The surface in question lies on a protease inhibitor from a rosid plant, where a stretch of helix, several short strands and their connecting loops mix charged side chains with aliphatic ones. The binder is a nanobody of 126 residues.

Target sequence: MTRNQLGPSQLADPSQLAETLIETKSEGKRSLKVTNCKGKSSWPELIGVKGTVAEATIERENPLVDAIIVLEGTPVTRDFLCDRVRVWVNTDGIVTQIPHIG

Starting nanobody: EVQLQASGGGLVQAGGSLRLSCAASGRTFSIKATAWFRQAPGKEREFVTAIRWKTGRTSYTDSVKGRFTISRDNAKNTVYLEMNSLKPEDTAVYYCATLEPFLNDYDDDESDYDYWGQGTQVTVSS

In silico complex, binder last:
């Protein structure tokens, strides 16, 4: 059964966090605990907002992340990065998924 | 708009070093990343390296890892490419390009880069 998906997280010790992320992913779950990812990690309030506004809001509220606007359906890597937030938008540029670190 | 000026190319013997510069002007506050691409005669343009301006995260194509180093000086809106241990196969026109917020998260896809410099020639003699 494919319980485990991509979407890892990190701990305080970078090497230890990398191992933990891999193990959590292989056990097939959802929530990847990334305790060494600093600052706000999720923006449920941004669904329905313009992607450009969401990008600016995210980078203002967490200065450690780079927010990237991605059109729905675009293939993306299945890695996890503590300094990345994908902002998924429809063809009208409106956020369609909760932005989060990953 | 963003304007890019690539410089620092030249002729160098194999094993030598060069430092390329990519200076940005215009609406530089919108730049998310700068990359270097290169195009050898008769070949397709290929990704070399990129750096994210905010985080400093870098990526490199395999053939240059350990020899090339990309760095940034955000105060000068300039990105540098230190090229060491140069080989004849590094001979190419090197182009810098910048990425704005409306692109996907792959650094190596040239179709995502909005603004391009005119390029600077690097020639490595054997």
């Amino acid at each position: 059964m494919t319980r485990n998906q991509l979407g890892p997280s990190q701990l305080a010790d970078p090497s230890q966090l990398a191992e933990t992320l891999i193990e959590t992913k292989s056990e097939g779950k959802r929530s990847l605990k990334v305790t060494n990812c600093k600052g706000k990690s999720s923006w449920p309030e941004l669904i329905g907002v313009k992607g450009t506004v969401a990008e600016a809001t995210i980078e203002r509220e967490n200065p450690l992340v780079d927010a990237i606007i991605v059109l729905e359906g675009t293939p993306v890597t299945r890695d996890f990065l503590c300094d990345r937030v994908r902002v998924w938008v429809n063809t009208d540029g409106i956020v369609t998924q909760i932005p989060h670190i990953g | 708009e963003v304007q890019l000026q690539a410089s620092g190319g030249g002729l160098v013997q194999a094993g030598g070093s060069l430092r390329l510069s990519c200076a940005a002007s215009g609406r530089t506050f919108s730049i998310k990343a700068t990359a270097w691409f290169r195009q050898a005669p008769g070949k397709e343009r290929e990704f070399v390296t990129a750096i994210r301006w905010k985080t400093g995260r870098t990526s490199y194509t395999d053939s240059v890892k350990g020899r090339f180093t990309i760095s940034r000086d955000n105060a000068k809106n300039t990105v540098y490419l230190e090229m060491n241990s140069l080989k004849p196969e590094d001979t190419a026109v090197y182009y810098c390009a910048t990425l704005e917020p409306f692109l996907n998260d792959y650094d190596d896809d040239e179709s995502d880069y909005d603004y391009w410099g005119q390029g600077t020639q690097v020639t490595v003699s054997s």

All structures and outcomes here come from computation, and none has been measured in an experiment. Residues are numbered sequentially along each chain, not by an antibody scheme. Edits are always in the binder, and target residues are marked as such. The starting design, which has no reliably modelled position on the target, serves as the first running best.

K32N+P101Y+N104F removes a charge from CDR1 and puts aromatic rings into CDR3, at positions with no assignable contacts. The result is a predicted loss. The variant also fails to settle on the target, so no contact explains the difference.

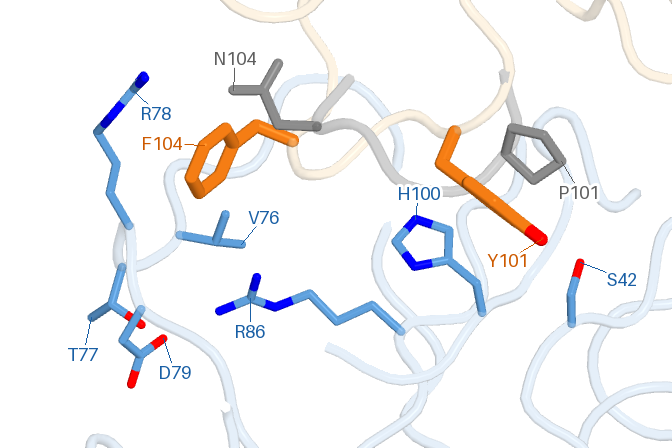
N104F and P101Y near target Val76, Thr77 and Arg86, with the old binder laid onto the new pose; in close-ups, old side chains are gray, new ones orange and target residues blue. Here and below, any dashes link polar atoms that lie close in one sampled model; the description keeps to bonds found in a majority of the models.

K32Y+Y106T adds a ring to CDR1 and takes one from CDR3, again where the old residues have no known partners. This too gives a predicted loss. Placement remains uncertain, and neither edit can be singled out.

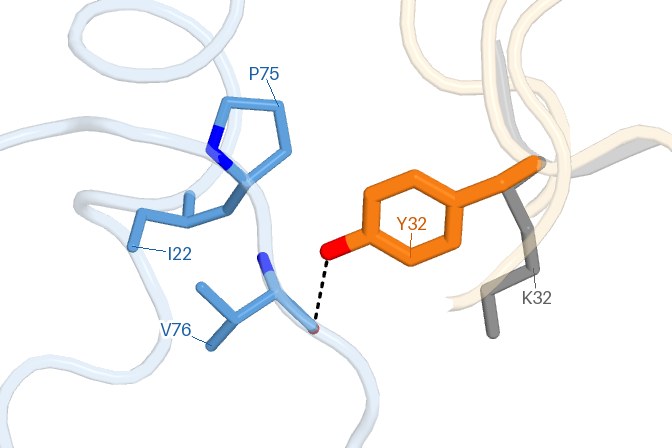
K32Y with target Ile22, Pro75 and Val76, the old binder laid onto the new pose.

F29S replaces a CDR1 phenylalanine, whose contacts are likewise undefined, with a small polar residue. The prediction is essentially unchanged. There is still no dependable pose, and the starting design stays the running best.

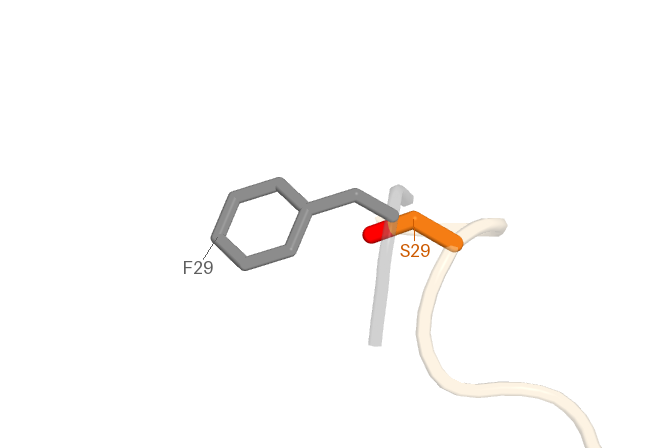
F29S, with no target residue close enough to draw.

P101S exchanges a CDR3 proline with no established partner for serine. A predicted gain follows, and the edit is carried forward. The binder now takes a definite position, although Ser101 makes no steady contact itself. Proline restricts the backbone, so its removal may let the loop adopt a shape that fits the target.

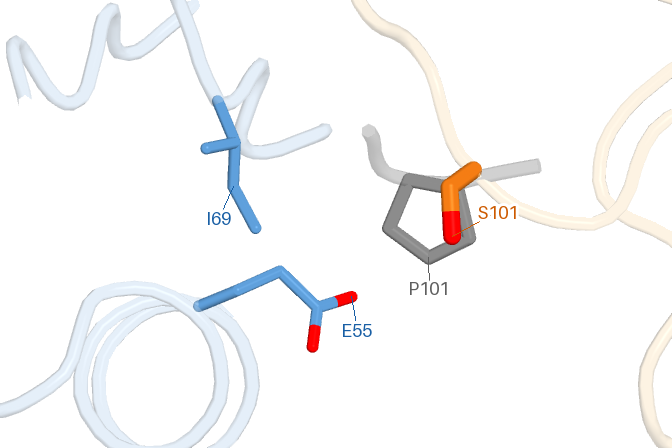
P101S with target Glu55 and Ile69.

R52D+D109E reverses the charge of Arg52 in CDR2, which forms a salt bridge with target Asp66, and lengthens Asp109 in CDR3, which has no lasting contact. The predicted loss is large. The binder no longer docks convincingly, plausibly because a carboxylate now faces target Asp66, though the edits are not tested apart.

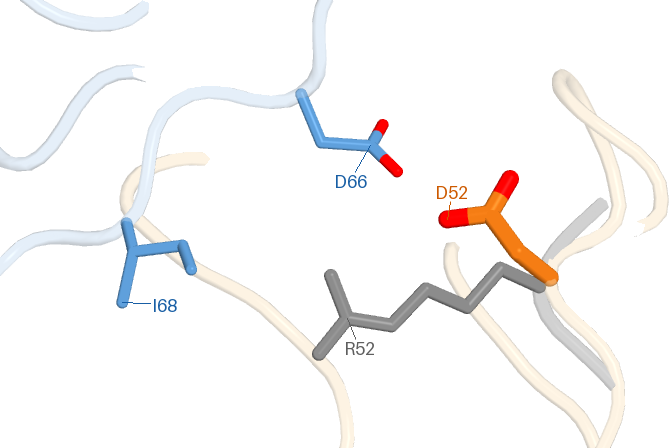
R52D laid onto the earlier pose, with target Asp66 and Ile68.

T55L+L103F enlarges Thr55 in CDR2, which rests against target Asp83, and Leu103 in CDR3, which only grazes target Ile68, Ile69 and Val70. The pair brings a predicted gain and joins the running best. Leu55 reaches target Leu64 and Val65 as well as Asp83, while Phe103 lies against target Ile69. Lys54 gives up its contact with target Pro63 and takes over the bridge to target Asp66 from Arg52. Fuller nonpolar packing is a likely reason, with the credit undivided between the edits.

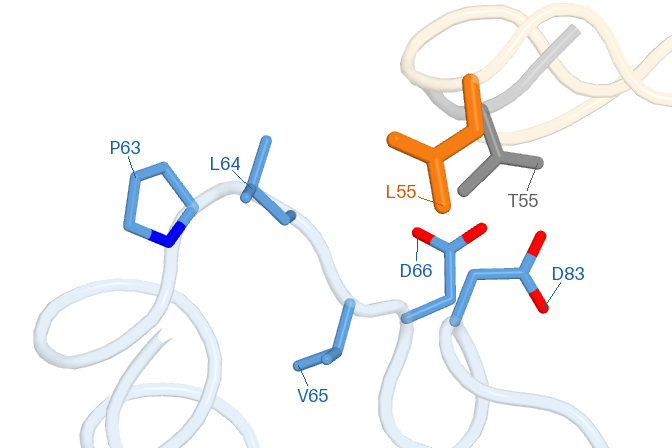
T55L with target Leu64, Val65 and Asp83.

F29S+F102R changes Phe29, which has no steady partner, and Phe102 in CDR3, which packs against target Asp66 and Ile68 and forms a backbone hydrogen bond with target Ile69. Here the outcome is a large predicted loss. Ser29 stays out of contact, Arg102 only brushes target Ile69, and Lys54 loses its bridge to target Asp66. Tyr106 picks up packing and a hydrogen bond at target Val76, which apparently cannot replace the lost hold on the strand.

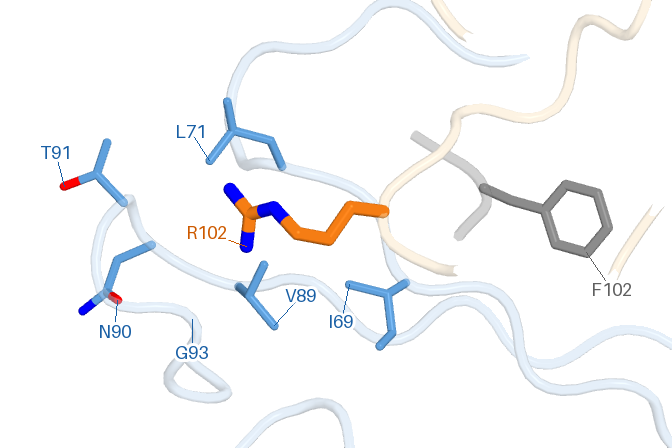
F102R with target Ile69, Leu71 and Thr91, the old binder laid onto the new pose.

F102R+Y106K+D107G replaces the same phenylalanine, along with Tyr106, which leans on target Thr77, and Asp107, which has no stable contact. A large predicted gain makes this the running best. The pose shifts: Arg102 lies against target Leu71, and Phe103 now makes the backbone hydrogen bond with target Ile69. Arg52 bridges to target Asp66 in place of Lys54 and hydrogen bonds to the backbone of target Ala67. Lys54 packs against target Glu59, while Lys32 loses its bridge to that residue and Leu55 leaves target Leu64.

Lys106 and Gly107 have no steady partners, so they may act through loop shape or by making CDR3 less negative. F102R has now appeared in both a loss and a gain, which suggests that its effect depends on the accompanying edits.

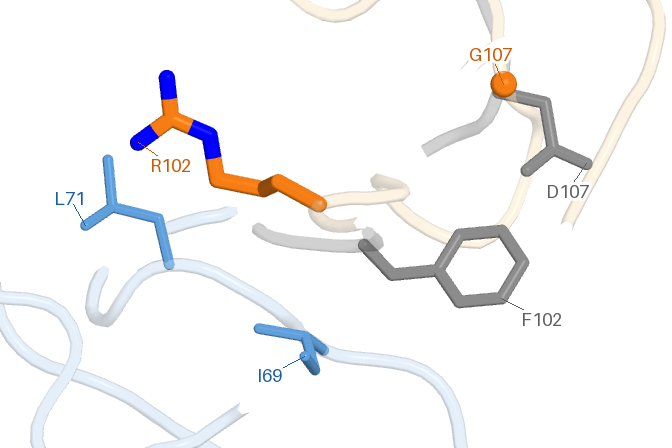
F102R and D107G with target Ile69 and Leu71, the old binder laid onto the new pose.

R52Y+R57Y puts tyrosines in place of CDR2 arginines. Arg52 holds target Asp66 and Ala67 as just described, while Arg57 bridges to target Asp66 and Asp83, hydrogen bonds to the latter's backbone and lies against target Leu81. The variant shows a large predicted loss and has no trustworthy pose. Tyrosine can donate a hydrogen bond, but it lacks the positive charge that probably suits these aspartates.

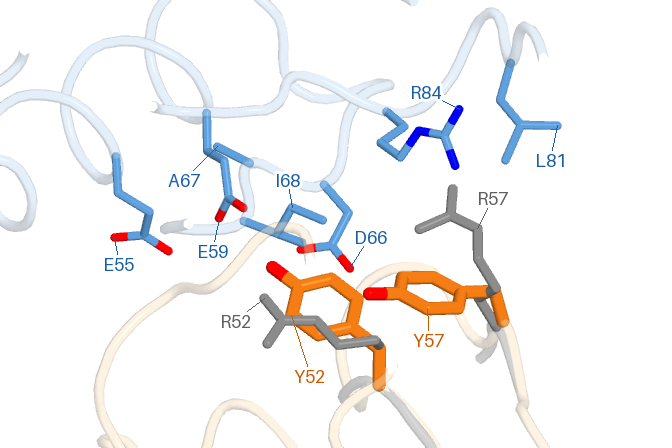
R52Y and R57Y laid onto the earlier pose, with target Asp66, Ala67 and Leu81.

L55T+R102F+F103Y undoes two accepted edits and adds a hydroxyl to Phe103. Leu55 covers target Val65, Asp66 and Asp83, Arg102 touches target Leu71, and Phe103 packs against target Ile68 while pairing with the backbone of target Ile69. Again the predicted loss is large. No clear placement survives, perhaps because packing is disturbed in CDR2 and CDR3 at once.

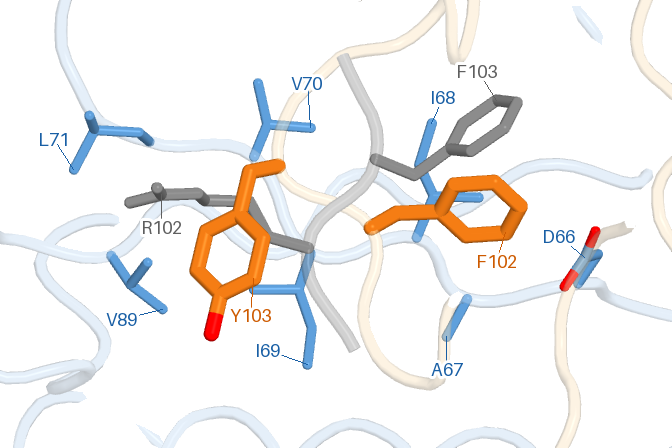
R102F and F103Y laid onto the earlier pose, with target Ile68, Ile69 and Leu71.

K54D+N104Y alters Asn104, which skims target Thr74, and Lys54. The lysine lies along target Glu59, Val65 and Asp66, bridges to target Glu59 and hydrogen bonds to the backbones of target Pro63 and Val65. A large predicted loss results, and the pose becomes uncertain. Aspartate would present negative charge to a carboxylate and to backbone oxygens, a likely mismatch, although Tyr104 may contribute.

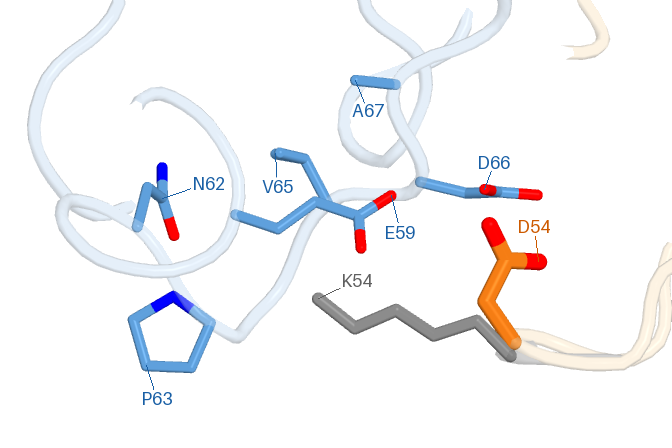
K54D laid onto the earlier pose, with target Glu59, Pro63 and Val65.

K54Y changes only that lysine, with its links to target Glu59, Pro63 and Val65. This single edit is enough for a large predicted loss, and the binder cannot be placed with confidence. The site seems to need a flexible chain with a positive, hydrogen-donating tip, which neither tyrosine nor aspartate supplies.

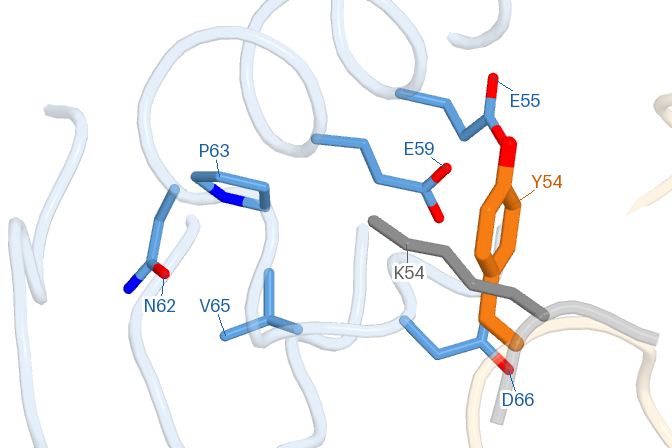
K54Y laid onto the earlier pose, with target Glu59, Pro63 and Val65.

R57F+D105N removes the charge of Arg57, the partner of target Asp66 and Asp83, and that of Asp105 in CDR3. Asp105 bridges to target Arg86, rests on target Val76 and hydrogen bonds to both backbone and side chain of target Thr77. The pair ends in a large predicted loss, without a reliable pose. Asparagine keeps the shape of aspartate, but neither new residue can form a salt bridge, and either edit could be responsible.

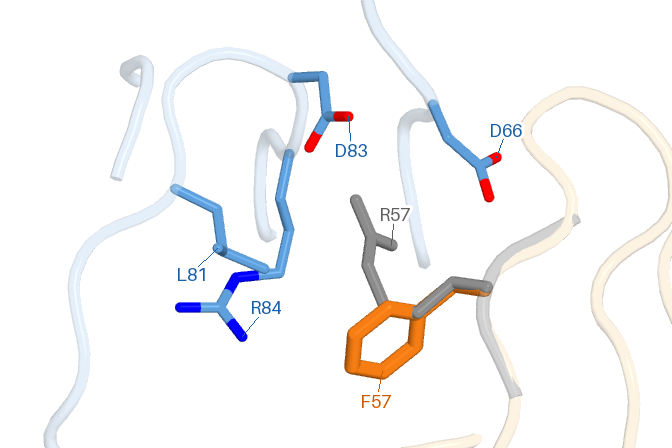
R57F laid onto the earlier pose, with target Asp66, Leu81 and Asp83.

L55K+F103L puts a charge where Leu55 meets target Val65, Asp66 and Asp83, and shrinks Phe103, which sits on target Ile68. The calculation returns a large predicted loss and no settled complex. Lysine might seem suited to the nearby aspartates, but this pair probably gives up more in nonpolar packing than the added charge can recover.

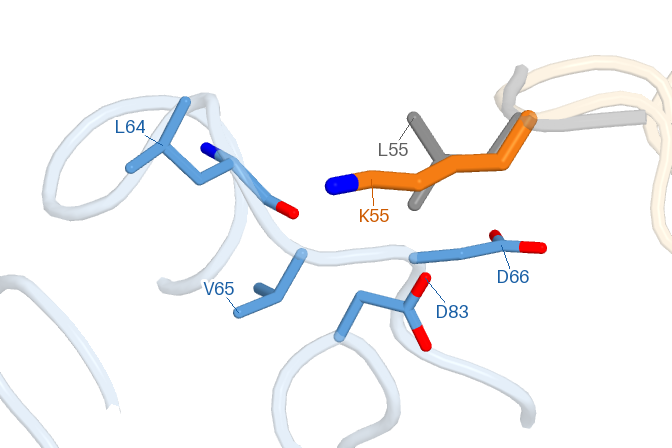
L55K laid onto the earlier pose, with target Val65, Asp66 and Asp83.

K54R+D105M keeps a positive charge where Lys54 meets target Glu59 and replaces Asp105, the partner of target Thr77 and Arg86, with a nonpolar chain. This is another large predicted loss, with no credible docking. Methionine cannot reproduce the polar bonds of aspartate, making it the likelier cause, though the bulkier arginine is not excluded.

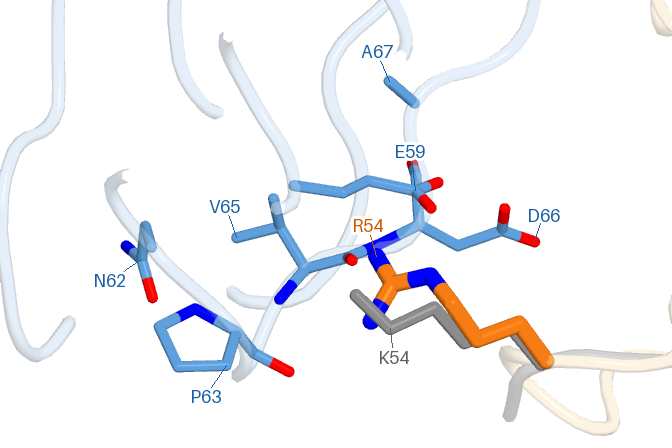
K54R laid onto the earlier pose, with target Glu59, Pro63 and Val65.

S101P+F103Y restores proline where Ser101 lightly touches target Thr52 and Ile69, and adds a hydroxyl to Phe103 at target Ile68 and Ile69. The prediction is a large loss. Pro101 contacts target Glu55, and Tyr103 moves to target Gly93, losing the backbone pairing. Lys32 gains bridges to target Glu59 and Asp66, but Arg52, Arg102 and Asp105 release target Ala67, Leu71 and Val76, respectively. A distorted CDR3 would fit the earlier benefit of removing this proline, though the tyrosine may share the blame.

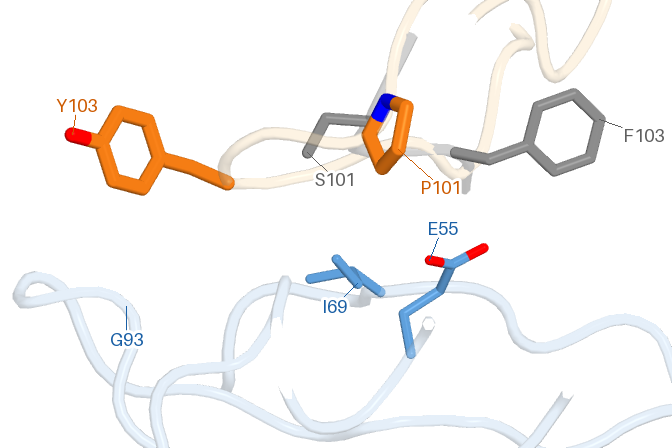
S101P and F103Y with target Glu55, Ile69 and Gly93, the old binder laid onto the new pose.

D112L replaces a CDR3 aspartate that has no steady contact with the target. It yields a predicted gain and is carried forward. Leu112 has no steady contact either, and Lys54 loses its packing against target Glu59 while keeping the salt bridge. The contacts do not explain the gain, which might reflect loop shape or less negative charge facing an acidic surface.

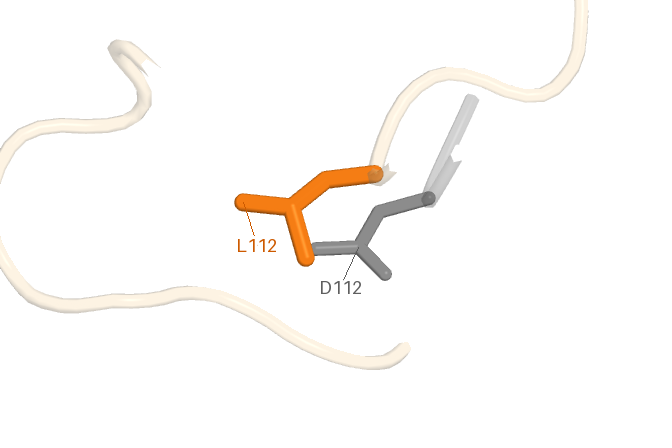
D112L, with no target residue close enough to draw.

R52Q+K54R+L55F changes the CDR2 residues that hold target Asp66 and Ala67 (Arg52), target Glu59, Pro63 and Val65 (Lys54), and target Val65, Asp66 and Asp83 (Leu55). Together they produce a large predicted loss. Arg54 and Phe55 preserve and even extend the old contacts, whereas Gln52 makes only glancing contact with target Asp66 and Ile68. Lys32 steps in at target Asp66 and Ala67 and bridges to target Glu59, while Arg102 loses a hydrogen bond to the backbone of target Thr91. Removal of Arg52 is the likeliest cause, though it is not isolated.

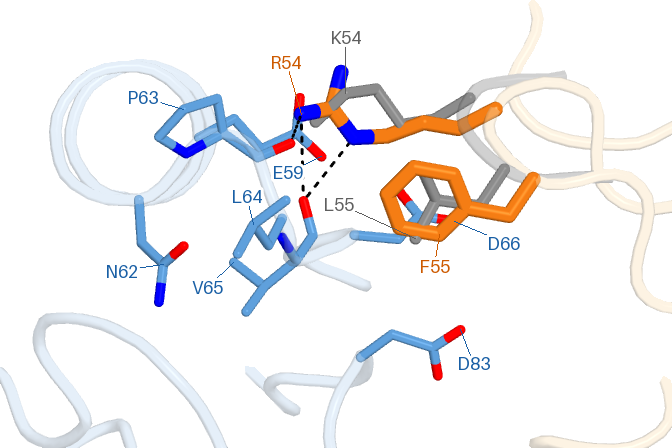
K54R and L55F with target Glu59, Leu64, Val65 and Asp83.

R57Y+F103M replaces Arg57, which bonds to target Asp83 and lies against target Leu81, and Phe103, which engages target Ile68 and Ile69. The variant registers a large predicted loss. In a shifted pose, Met103 keeps the contacts of phenylalanine, but Tyr57 retains only target Leu81. The hydrogen bonds to target Ala67 and Thr91 disappear, as does a bridge from Asp105 to target Arg84. New contacts from Lys32 to target Glu59 and from Arg102 to target Ile69 do not compensate. Losing the charge opposite target Asp83 probably matters most.

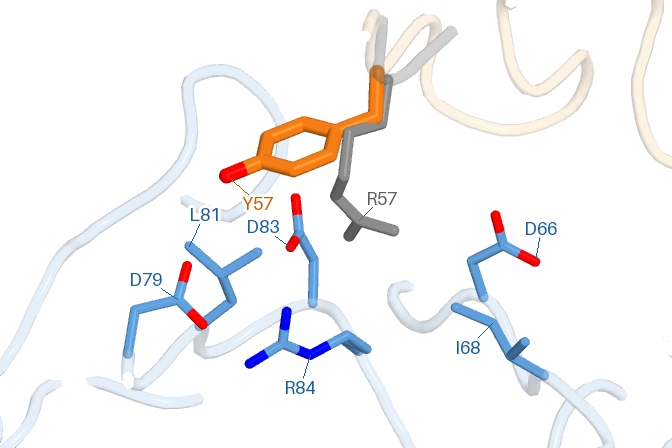
R57Y with target Asp66, Leu81 and Asp83.

The overall best is T55L+P101S+F102R+L103F+Y106K+D107G+D112L, a large predicted gain over the start, with a confidently modelled interface.

Final nanobody: EVQLQASGGGLVQAGGSLRLSCAASGRTFSIKATAWFRQAPGKEREFVTAIRWKLGRTSYTDSVKGRFTISRDNAKNTVYLEMNSLKPEDTAVYYCATLESRFNDKGDDESLYDYWGQGTQVTVSS

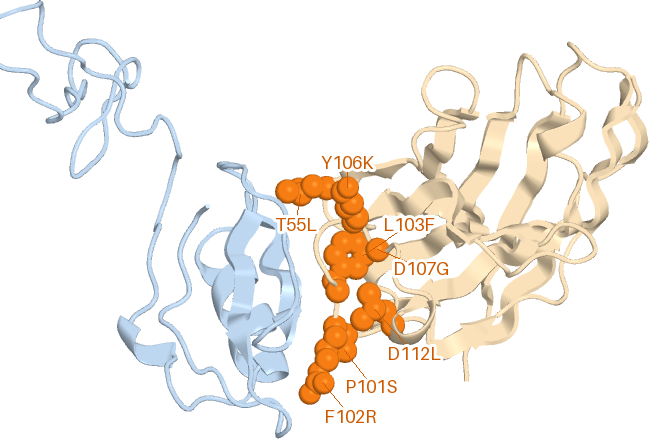
The final complex, with the target pale blue, the binder pale orange and side chains that differ from the start as orange spheres.

For this target, the predictions favor a positively charged CDR2: Arg52 at target Asp66 and Ala67, Lys54 at target Glu59 and the neighbouring backbone, and Arg57 at target Asp83 and Leu81. Among these, Leu55 supplies nonpolar packing over target Val65, Asp66 and Asp83, while Lys32 in CDR1 pairs with target Glu55. In CDR3 they favor a hydrophobic residue such as Phe103 on target Ile68, with its backbone bonded to target Ile69. They also favor an acidic Asp105 facing target Thr77, Arg84 and Arg86. Arg102 reaches the backbone of target Thr91, but appears in a gain only alongside Lys106 and Gly107.

The predictions disfavor neutral or acidic replacements at binder positions 52, 54 and 57, loss of the charge at 105, tyrosine at 103 and proline at 101. The evidence is most direct for Lys54 and for position 101, since the others changed only in combination. Positions without steady contacts also deserve attention, as Ser101 and Leu112 each bring a predicted gain alone.